Mutating a minibinder against trehalose 6-phosphate phosphatase

The target is a bacterial trehalose 6-phosphate phosphatase, the enzyme that removes the phosphate from trehalose 6-phosphate to give trehalose.

Target sequence: MSHRPLPPPGEKFWKHIEAAPSKLLFLDYDGTLAPFRENRHEAIPYPGVREVLEKILESGGCRVVLISGRWTKDLPPLLGLKKLPEIWGSHGLERFFPNGHYEVAALSDKEVRGLAEAKDLVNKAGLGHHSEQKPGCLALHWRGLDENARDRLISRIEDKLAPLARKTGLVLKEFDGGLELRSPGRNKGDAVRTVLSEEGLETVCAYLGDDLTDEDAFKAVEGRGLGILVRKQWRSTAAAAWLKPPEELIRFLERWAEVCSGVQGNGALVPECES

The starting design is a 77-residue minibinder: MKVYDYDDLSKPRTKKFVKEYVKENGLKLKSKEKDDFKNSLSLEELENADGAVVEVDDLESAGKFYEAKMKYLAKKQ

Predicted complex (target, then binder):
């Protein structure tokens, strides 16, 4: 991993995508297409993102796959798209197909009971309003709390959830703005590997993501395409490029839309840095 | 909308719940077809399934089905 900030995707990448007979775009949602909000149900896409996604989808020139930690059912109201692309929800435990088919991976009996017990513990601790339940996961969100309130929240529940995780085989992990108890069976990298296994070797892809859960996906696209970190502030990553939302993200998506439609201007690909 | 539930319908509690839920909500159980899941999560999970597909109206309804199933399965017998 580099200590120096990576450049945005360079002209070599764009020429590679333009020439590819098959193109694949993987998109995380939270922190990538949409800003973080204290109320997760209000985290709609950055202005302009919905419109460019509609162009990409309507072009028919590439395959689009959303990969999210959210429950799949919670994404359509936020996205506001006319037609949904393929969606992997709940960190890859769910798969929604564009034809309307939908799959949910099974949990072990221990995991089912463990998540139910965790929900009971959280409610008894008075933390129900901080919780998000979804397939294979119970998350506690604390974005918007000051440091003292966050520390008190954690102290009320972590000593109960940690033993529960060990007993059930669930994994307790901190993420940006919260803590989650989650089935370890699938991650975003698994979703990427599955989708890539369905594609020919000539397919070229990009994966856009912001969080630590996207790092597995960045690794999974190595040798098949470009992992792209989307954050205002740099961090170490397995990605090979960096974009700042919303402006650089929107420019990237607009360029992707042009490549998928076959409409491109000579010299439009003048990157600041090469990737 | 077709929901493929990877919980093995050979499990007595899961099978009982699914049949009762489908009946109580006026839903349909259908046999899966080979092409329904050709890009499925894993071939092993597909081979172990009973081939049942629950038809619901949308993702919200699929979520309600899942929540009801998890609540049912979490109860002690």
């Amino acid at each position: 991993m580099s200590h120096r900030p990576l450049p945005p995707p360079g002209e070599k990448f764009w020429k590679h995508i333009e020439a590819a007979p098959s193109k694949l775009l993987f998109l995380d949602y939270d922190g990538t297409l949409a800003p973080f909000r204290e109320n997760r149900h209000e985290a709609i896409p950055y202005p302009g993102v919905r419109e460019v996604l509609e162009k990409i989808l309507e072009s028919g020139g590439c395959r689009v796959v959303l990969i999210s930690g959210r429950w799949t059912k919670d994404l359509p109201p936020l996205l506001g798209l006319k037609k949904l692309p393929e969606i992997w929800g709940s960190h890859g435990l769910e798969r929604f197909f564009p034809n309307g088919h939908y799959e949910v991976a099974a949990l072990s009996d221990k995991e089912v009971r463990g998540l139910a017990e965790a929900k009971d513990l959280v409610n008894k601790a008075g933390l129900g309003h901080h919780s998000e339940q979804k397939p294979g996961c119970l998350a506690l969100h604390w974005r918007g709390l000051d440091e003292n309130a966050r520390d008190r929240l954690i102290s009320r529940i972590e000593d109960k959830l940690a033993p529960l995780a060990r007993k059930t085989g669930l994994v307790l992990k901190e993420f940006d703005g919260g803590l989650e108890l989650r089935s370890p069976g699938r991650n975003k990298g698994d979703a990427v590997r599955t989708v890539l296994s369905e594609e020919g070797l000539e397919t070229v892809c990009a994966y856009l993501g912001d969080d630590l859960t996207d790092e597995d996906a960045f690794k999974a696209v190595e040798g098949r395409g470009l992992g792209i970190l989307v954050r205002k502030q740099w961090r170490s990553t397995a990605a090979a490029a960096w974009l700042k939302p919303p402006e650089e993200l929107i420019r990237f998506l607009e360029r992707w839309a042009e490549v998928c439609s076959g409409v491109q201007g000579n010299g439009a690909l003048v990157p600041e840095c090469e990737s | 909308m077709k929901v493929y539930d990877y919980d093995d319908l050979s499990k007595p509690r899961t099978k009982k719940f699914v049949k009762e839920y489908v009946k109580e909500n006026g839903l349909k159980l259908k046999s899966k077809e080979k092409d329904d899941f050709k890009n499925s999560l894993s071939l092993e999970e597909l081979e172990n399934a009973d081939g049942a597909v629950v038809e619901v109206d949308d993702l919200e309804s699929a979520g309600k089905f899942y929540e009801a199933k998890m609540k049912y399965l979490a109860k002690k017998q």

The site on the target takes in the strand residues Phe96 and Gly100 to Val104, a neighboring patch running from Trp71 to Pro76, a helix carrying Val112, and the loop residue Pro135. At the start, the binder's first strand pairs with the target backbone at Tyr102, while its third helix lays Leu59, Tyr66 and Met70 across the site. All structures and effects on binding described here are computed, and none has been tested by experiment.

Variant 1 carries p.Ser40Thr, and with it the modeled complex seems more tightly bound. Ser40, in a binder loop, only grazes target Arg95 and Glu103, and the threonine makes no lasting contact. Binder Tyr6 also loses its hydrogen bond to target Glu103 and its contact with Val104, and binder Phe37 leaves Glu103. These losses do not explain the gain, though the branched threonine may restrict the loop's shape. The mutation is carried forward.

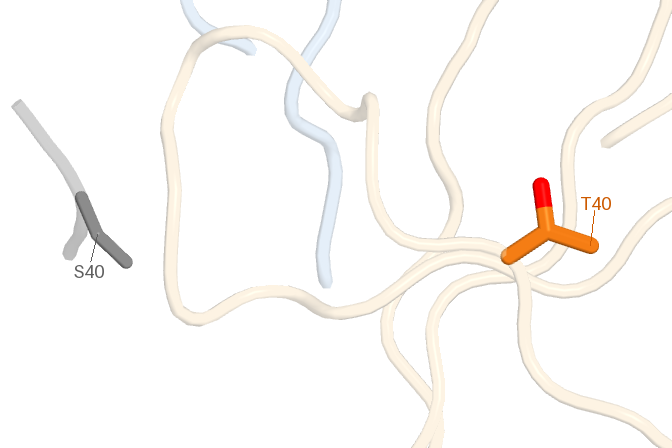
p.Ser40Thr, with the old binder laid onto the new pose and the old side chain in gray and the new in orange; target residues, blue in the close-ups, are too distant to be drawn here. The close-ups each come from a single predicted structure, whose polar contacts are dashed; the text follows the consensus of the predictions, so the two can differ.

Variant 2 carries p.Glu60Asp, and its predicted engagement of the target is about unchanged from the best design so far. Glu60, on the binder's third helix, forms a salt bridge with target Lys73 but also lies near the like-charged Asp74. The shorter aspartate hardly reaches Lys73, and a bridge from binder Lys11 to target Asp109 disappears too. Neither bridge seems essential, and at position 60 the attraction may be partly offset by the nearby repulsion. Glu60 stays.

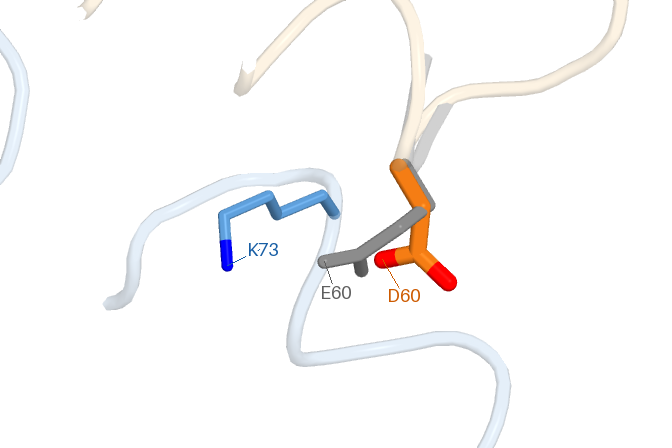
p.Glu60Asp beside target Lys73.

Variant 3 combines p.Tyr4Phe, p.Leu59Ile and p.Ala74Leu, and its predicted binding strength is far lower than that of the best design so far. The binder takes a different pose. Its Tyr4 pairs with the backbone of target Gly100 and Tyr102 and rests against His101, whereas the phenylalanine holds no stable contact. Ile59 keeps the leucine's contacts with target Thr72, Lys73, Pro76 and Phe96 but trades Tyr102 for Leu84. Leu74 settles against target Val112 and Ala116, which the alanine only brushes. The lost strand pairing is a plausible cause, though no single mutation can be blamed, and none is kept.

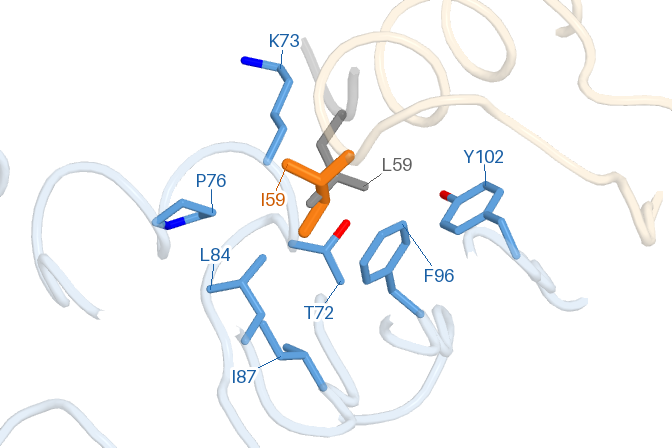
p.Leu59Ile among target Thr72, Lys73, Pro76, Leu84, Ile87, Phe96 and Tyr102.

Variant 4 combines p.Asp35His, p.Gly63Tyr and p.Tyr66Met, and it ranks far below the best design so far for predicted binding. The variant cannot be placed reliably on the target, so only the old contacts are informative. Binder Asp35 skims target Asn99, Gly63 lies just off target Trp71 and Lys73, and Tyr66 rests on target Trp71, Val104 and Pro135. A large ring in place of glycine could crowd the face of the helix, but that mutation is not isolated. All three are dropped.

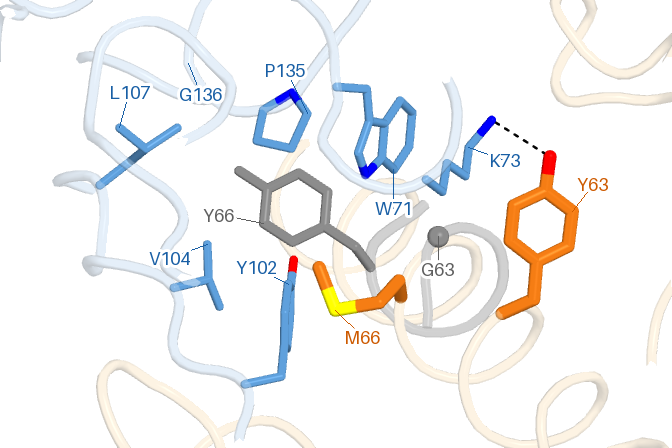
p.Tyr66Met and p.Gly63Tyr with target Trp71, Lys73, Tyr102, Val104, Leu107, Pro135 and Gly136.

Variant 5, with p.Tyr4Arg, p.Asp5Asn, p.Glu67Thr and p.Leu73Arg, is predicted to have much lower affinity than the best design so far. Binder positions 4 and 5 let go of the target strand, Val3 leaves target Tyr102, and Thr67 only brushes the target Trp71 that the glutamate lies against. The pose shifts, and binder Gly51 now pairs with the backbone of target Val104. Arg73 improves on the leucine's faint contact with target Val112, and adds a salt bridge to Asp109 and a hydrogen bond to the Leu107 backbone. These new contacts apparently cannot make up for displacing the first strand, and the set is discarded.

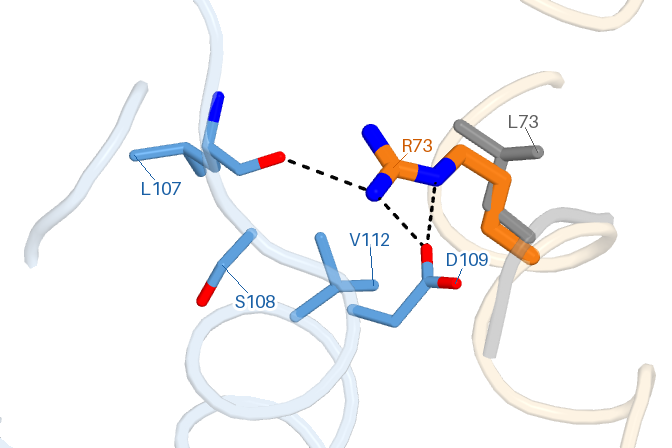
p.Leu73Arg near target Leu107, Ser108, Asp109 and Val112.

Variant 6 carries p.Glu60Tyr, which in the model makes a far poorer binder than the best design so far. The glutamate's bridge to target Lys73 is no longer possible, and no dependable pose emerges. Since aspartate gives up that bridge at little cost, the likelier problem is fitting a bulky, rigid ring at this position. Glu60 again stays.

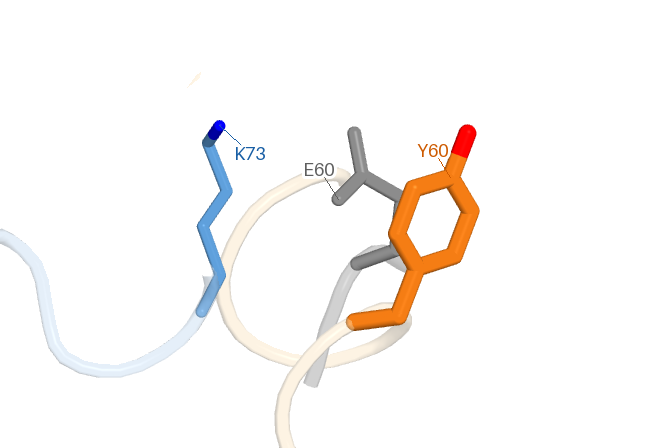
p.Glu60Tyr beside target Lys73.

Variant 7 combines p.Asp5Leu, p.Lys34Pro and p.Phe65Met, and the modeled complex seems more tightly bound than with the best design so far. Binder position 5 lies against target Tyr102 before and after, and a nonpolar leucine should suit that aromatic ring better than a carboxylate does. Positions 34 and 65 have no persistent target contact in either form, although proline could stiffen its loop. Binder Glu60 now also rests against target Lys73, while the bridge from binder Lys11 to target Asp109 is lost. The credit cannot be divided, and all three are carried forward.

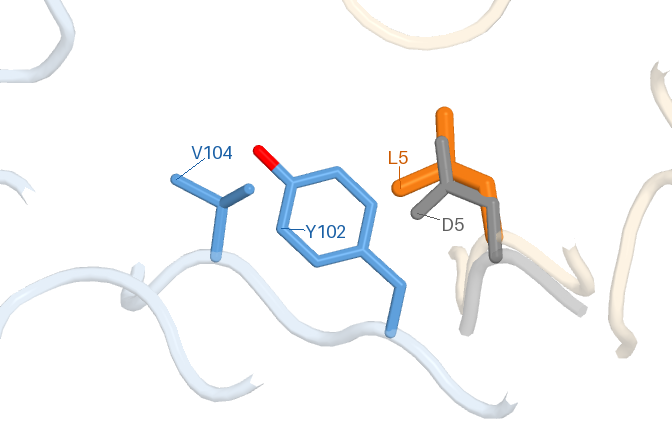
p.Asp5Leu next to target Tyr102 and Val104.

Variant 8 combines p.Lys2Arg, p.Leu5Ala, p.Tyr66Asp and p.Lys76Arg, and predicted engagement of the target falls sharply, leaving no reliable pose. Binder Lys2 and Lys76 only graze target Gly100 and Arg113, and arginine keeps their charge. The other mutations remove more substantial contacts: alanine offers target Tyr102 much less surface than Leu5 does, and aspartate takes away the ring that meets target Trp71, Val104 and Pro135. Either loss, or the combination, could matter. Nothing is kept.

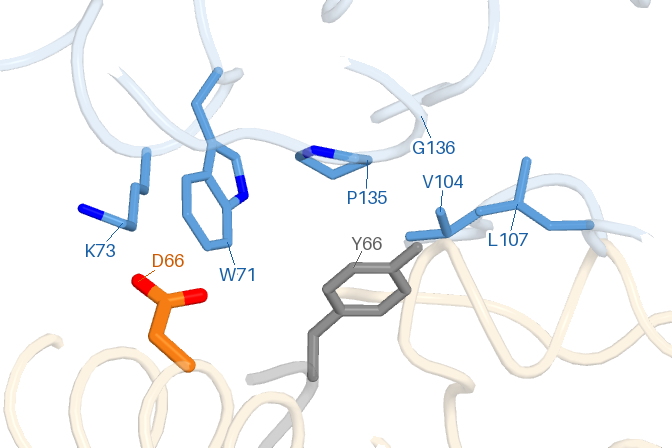
p.Tyr66Asp, with the variant laid onto the earlier design's pose, near target Trp71, Lys73, Val104, Leu107, Pro135 and Gly136.

Variant 9 carries p.Tyr66Asp alone, and its predicted binding strength is about level with the best design so far. The aspartate still touches target Val104 but gives up Trp71 and Pro135, and binder Met70 slips off target Val112. This part of the interface seems more forgiving than its contacts suggest. The drop in variant 8 therefore appears to need at least one of its other mutations. Tyr66 is retained.

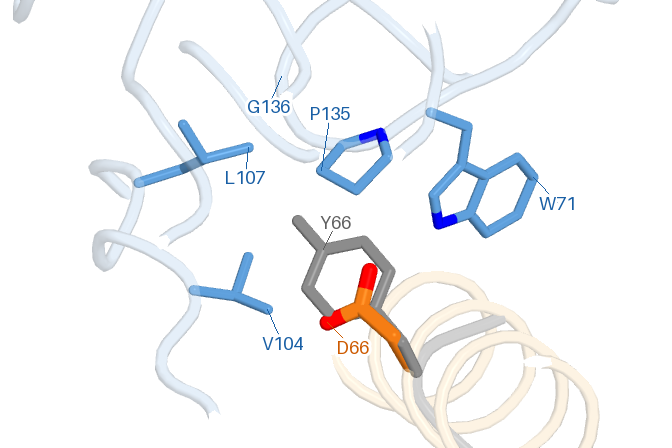
p.Tyr66Asp with target Trp71, Val104, Leu107, Pro135 and Gly136.

Variant 10 combines p.Lys2Gln, p.Glu60Met and p.Glu67Ile, and it ranks about equally with the best design so far for predicted binding. Binder Gln2 skims target Gly100 as the lysine does, and Ile67 takes over the glutamate's contact with target Trp71. Met60 lies along target Lys73, with neither the salt bridge nor the repulsion from Asp74. This fits the idea that position 60 needs no charge and accepts a flexible chain more readily than a ring. The mutations are not adopted.

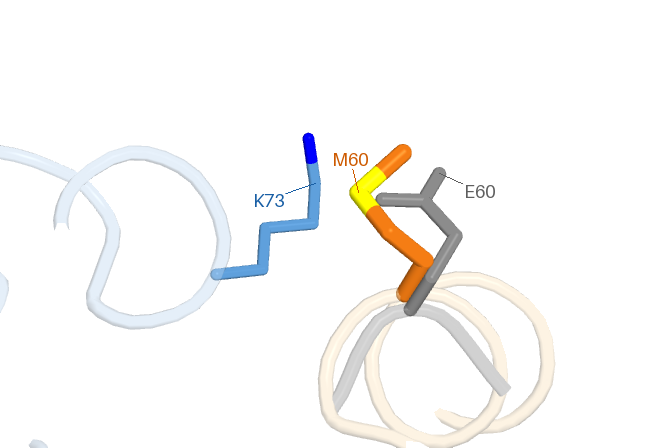
p.Glu60Met beside target Lys73.

Variant 11, with p.Val3Thr, p.Leu5Glu, p.Phe37Asp and p.Gly63Ile, is predicted to reduce affinity greatly compared with the best design so far. Its position on the target is uncertain. Binder Val3 and Leu5, both against target Tyr102, and Phe37, against target His101, all become polar or charged. A branched side chain also replaces Gly63 close to target Trp71 and Lys73. Lost nonpolar contact and crowding are both plausible and cannot be separated here. All four are dropped.

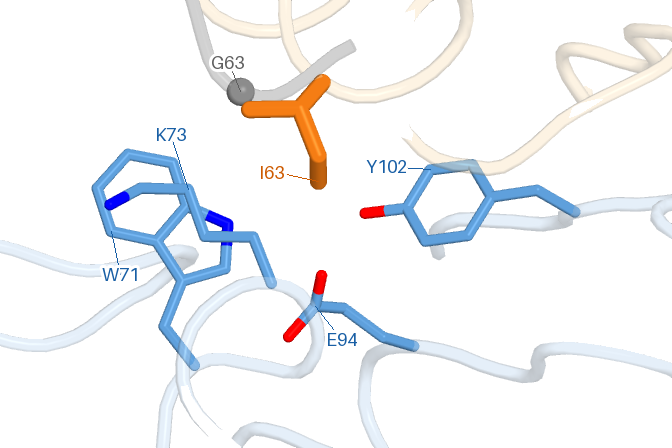
p.Gly63Ile near target Trp71, Lys73, Glu94 and Tyr102.

Variant 12 combines p.Phe37Trp, p.Leu59Met, p.Gly63Glu and p.Met70Phe, giving a predicted binder roughly equivalent to the best design so far. Trp37 keeps target His101 and adds Asn99, Met59 keeps the leucine's partners except target Pro76, and Phe70 reaches beyond target Val112 to Leu115 and Gln133. Glu63 lies against target Trp71 and Lys73 and bridges to the lysine, but binder Glu60 loses its hold there, so the bridge has merely moved. Position 63 can evidently accept a flexible side chain in this setting. The added contacts bring no clear gain, and the set is not kept.

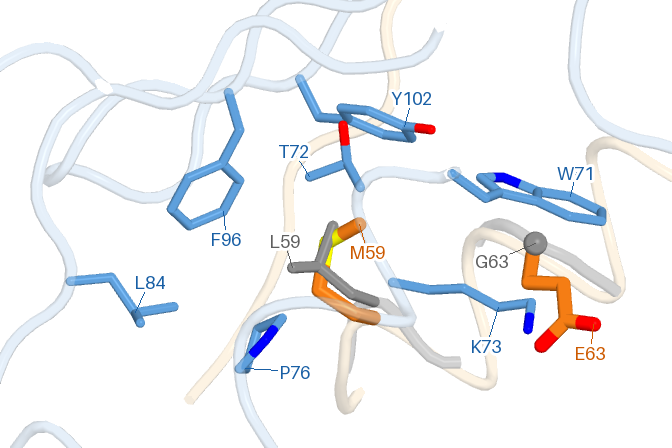
p.Leu59Met and p.Gly63Glu among target Trp71, Thr72, Lys73, Pro76, Leu84, Phe96 and Tyr102.

Variant 13 combines p.Asn25His, p.Glu33Asp, p.Asp35Asn and p.Val53Asn, and the modeled complex seems more tightly bound than with the best design so far. Val53, on the binder's third strand, hardly meets target His101, whereas the asparagine hydrogen-bonds to it, a natural pairing of amide and imidazole. Binder Pro34 also comes to rest on His101, while Met1 leaves target Phe96. Asn35 just reaches target Asn99, and positions 25 and 33 remain without stable contact. A better setting for His101 is a reasonable explanation, though no mutation is isolated. All four are carried forward.

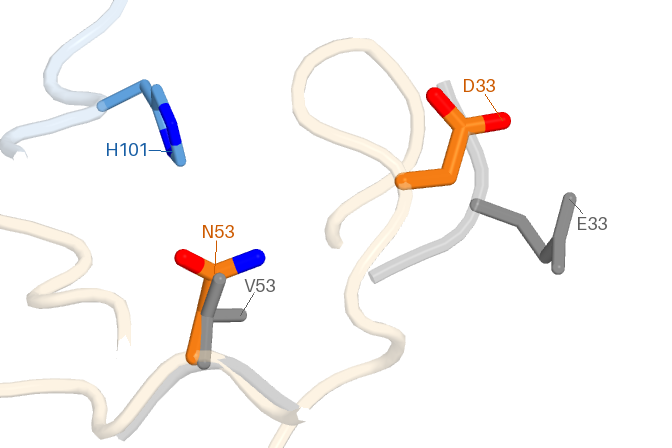
p.Val53Asn and p.Glu33Asp with target His101.

Variant 14 carries p.Tyr66Phe, and predicted engagement of the target remains about the same. In the best design so far, binder Tyr66 rests on target Val104 and Pro135, and phenylalanine does likewise. The hydroxyl seems to add little, in line with the tolerance for aspartate here. Tyr66 stays.

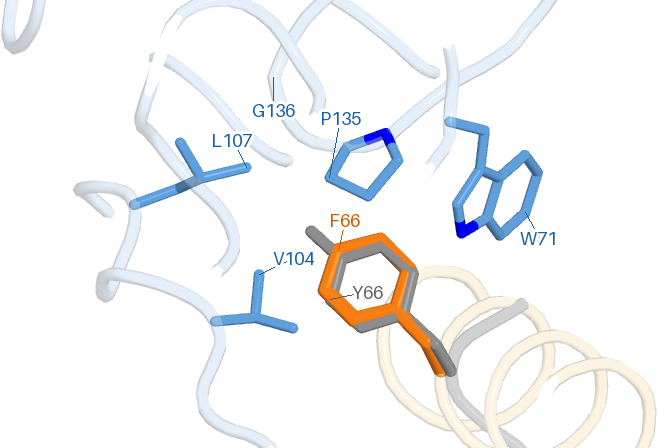
p.Tyr66Phe with target Trp71, Val104, Leu107, Pro135 and Gly136.

The best design overall is variant 13, which carries p.Asp5Leu, p.Asn25His, p.Glu33Asp, p.Lys34Pro, p.Asp35Asn, p.Ser40Thr, p.Val53Asn and p.Phe65Met. It is predicted to bind far better than the starting design, and its interface is modeled with confidence.

Final sequence: MKVYLYDDLSKPRTKKFVKEYVKEHGLKLKSKDPNDFKNTLSLEELENADGANVEVDDLESAGKMYEAKMKYLAKKQ

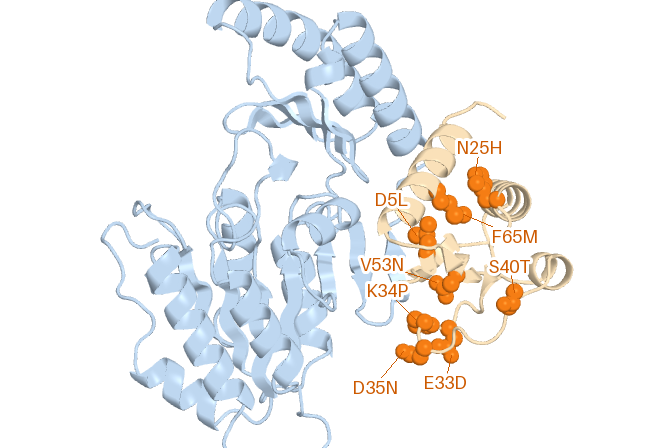
The whole final complex, with the target in pale blue, the binder in pale orange and the side chains that differ from the start as orange spheres.

The predictions favor a binder that pairs its first strand with the target backbone at Gly100 and Tyr102, here through Tyr4 and Tyr6. They favor nonpolar side chains around the ring of target Tyr102, supplied by binder Val3, Leu5, Leu59 and Ala62, with Leu59 also reaching Thr72, Lys73, Pro76 and Phe96. At target His101 they favor ring contacts from binder Pro34 and Phe37 and a hydrogen-bonding partner such as Asn53. Most of these preferences rest on mutations made in groups.

The remaining contacts on the third helix look more tolerant. Binder position 66 accepts tyrosine, phenylalanine or aspartate by target Val104, position 67 glutamate or isoleucine by Trp71, and position 70 methionine or phenylalanine by Val112. Position 60 suits a short or flexible side chain, and its salt bridge to target Lys73 appears optional. The clearest thing to avoid is tyrosine at position 60. With less certainty, the predictions also disfavor replacing Tyr4, stripping nonpolar surface from around target His101 and Tyr102, and putting an aromatic or branched residue at binder position 63.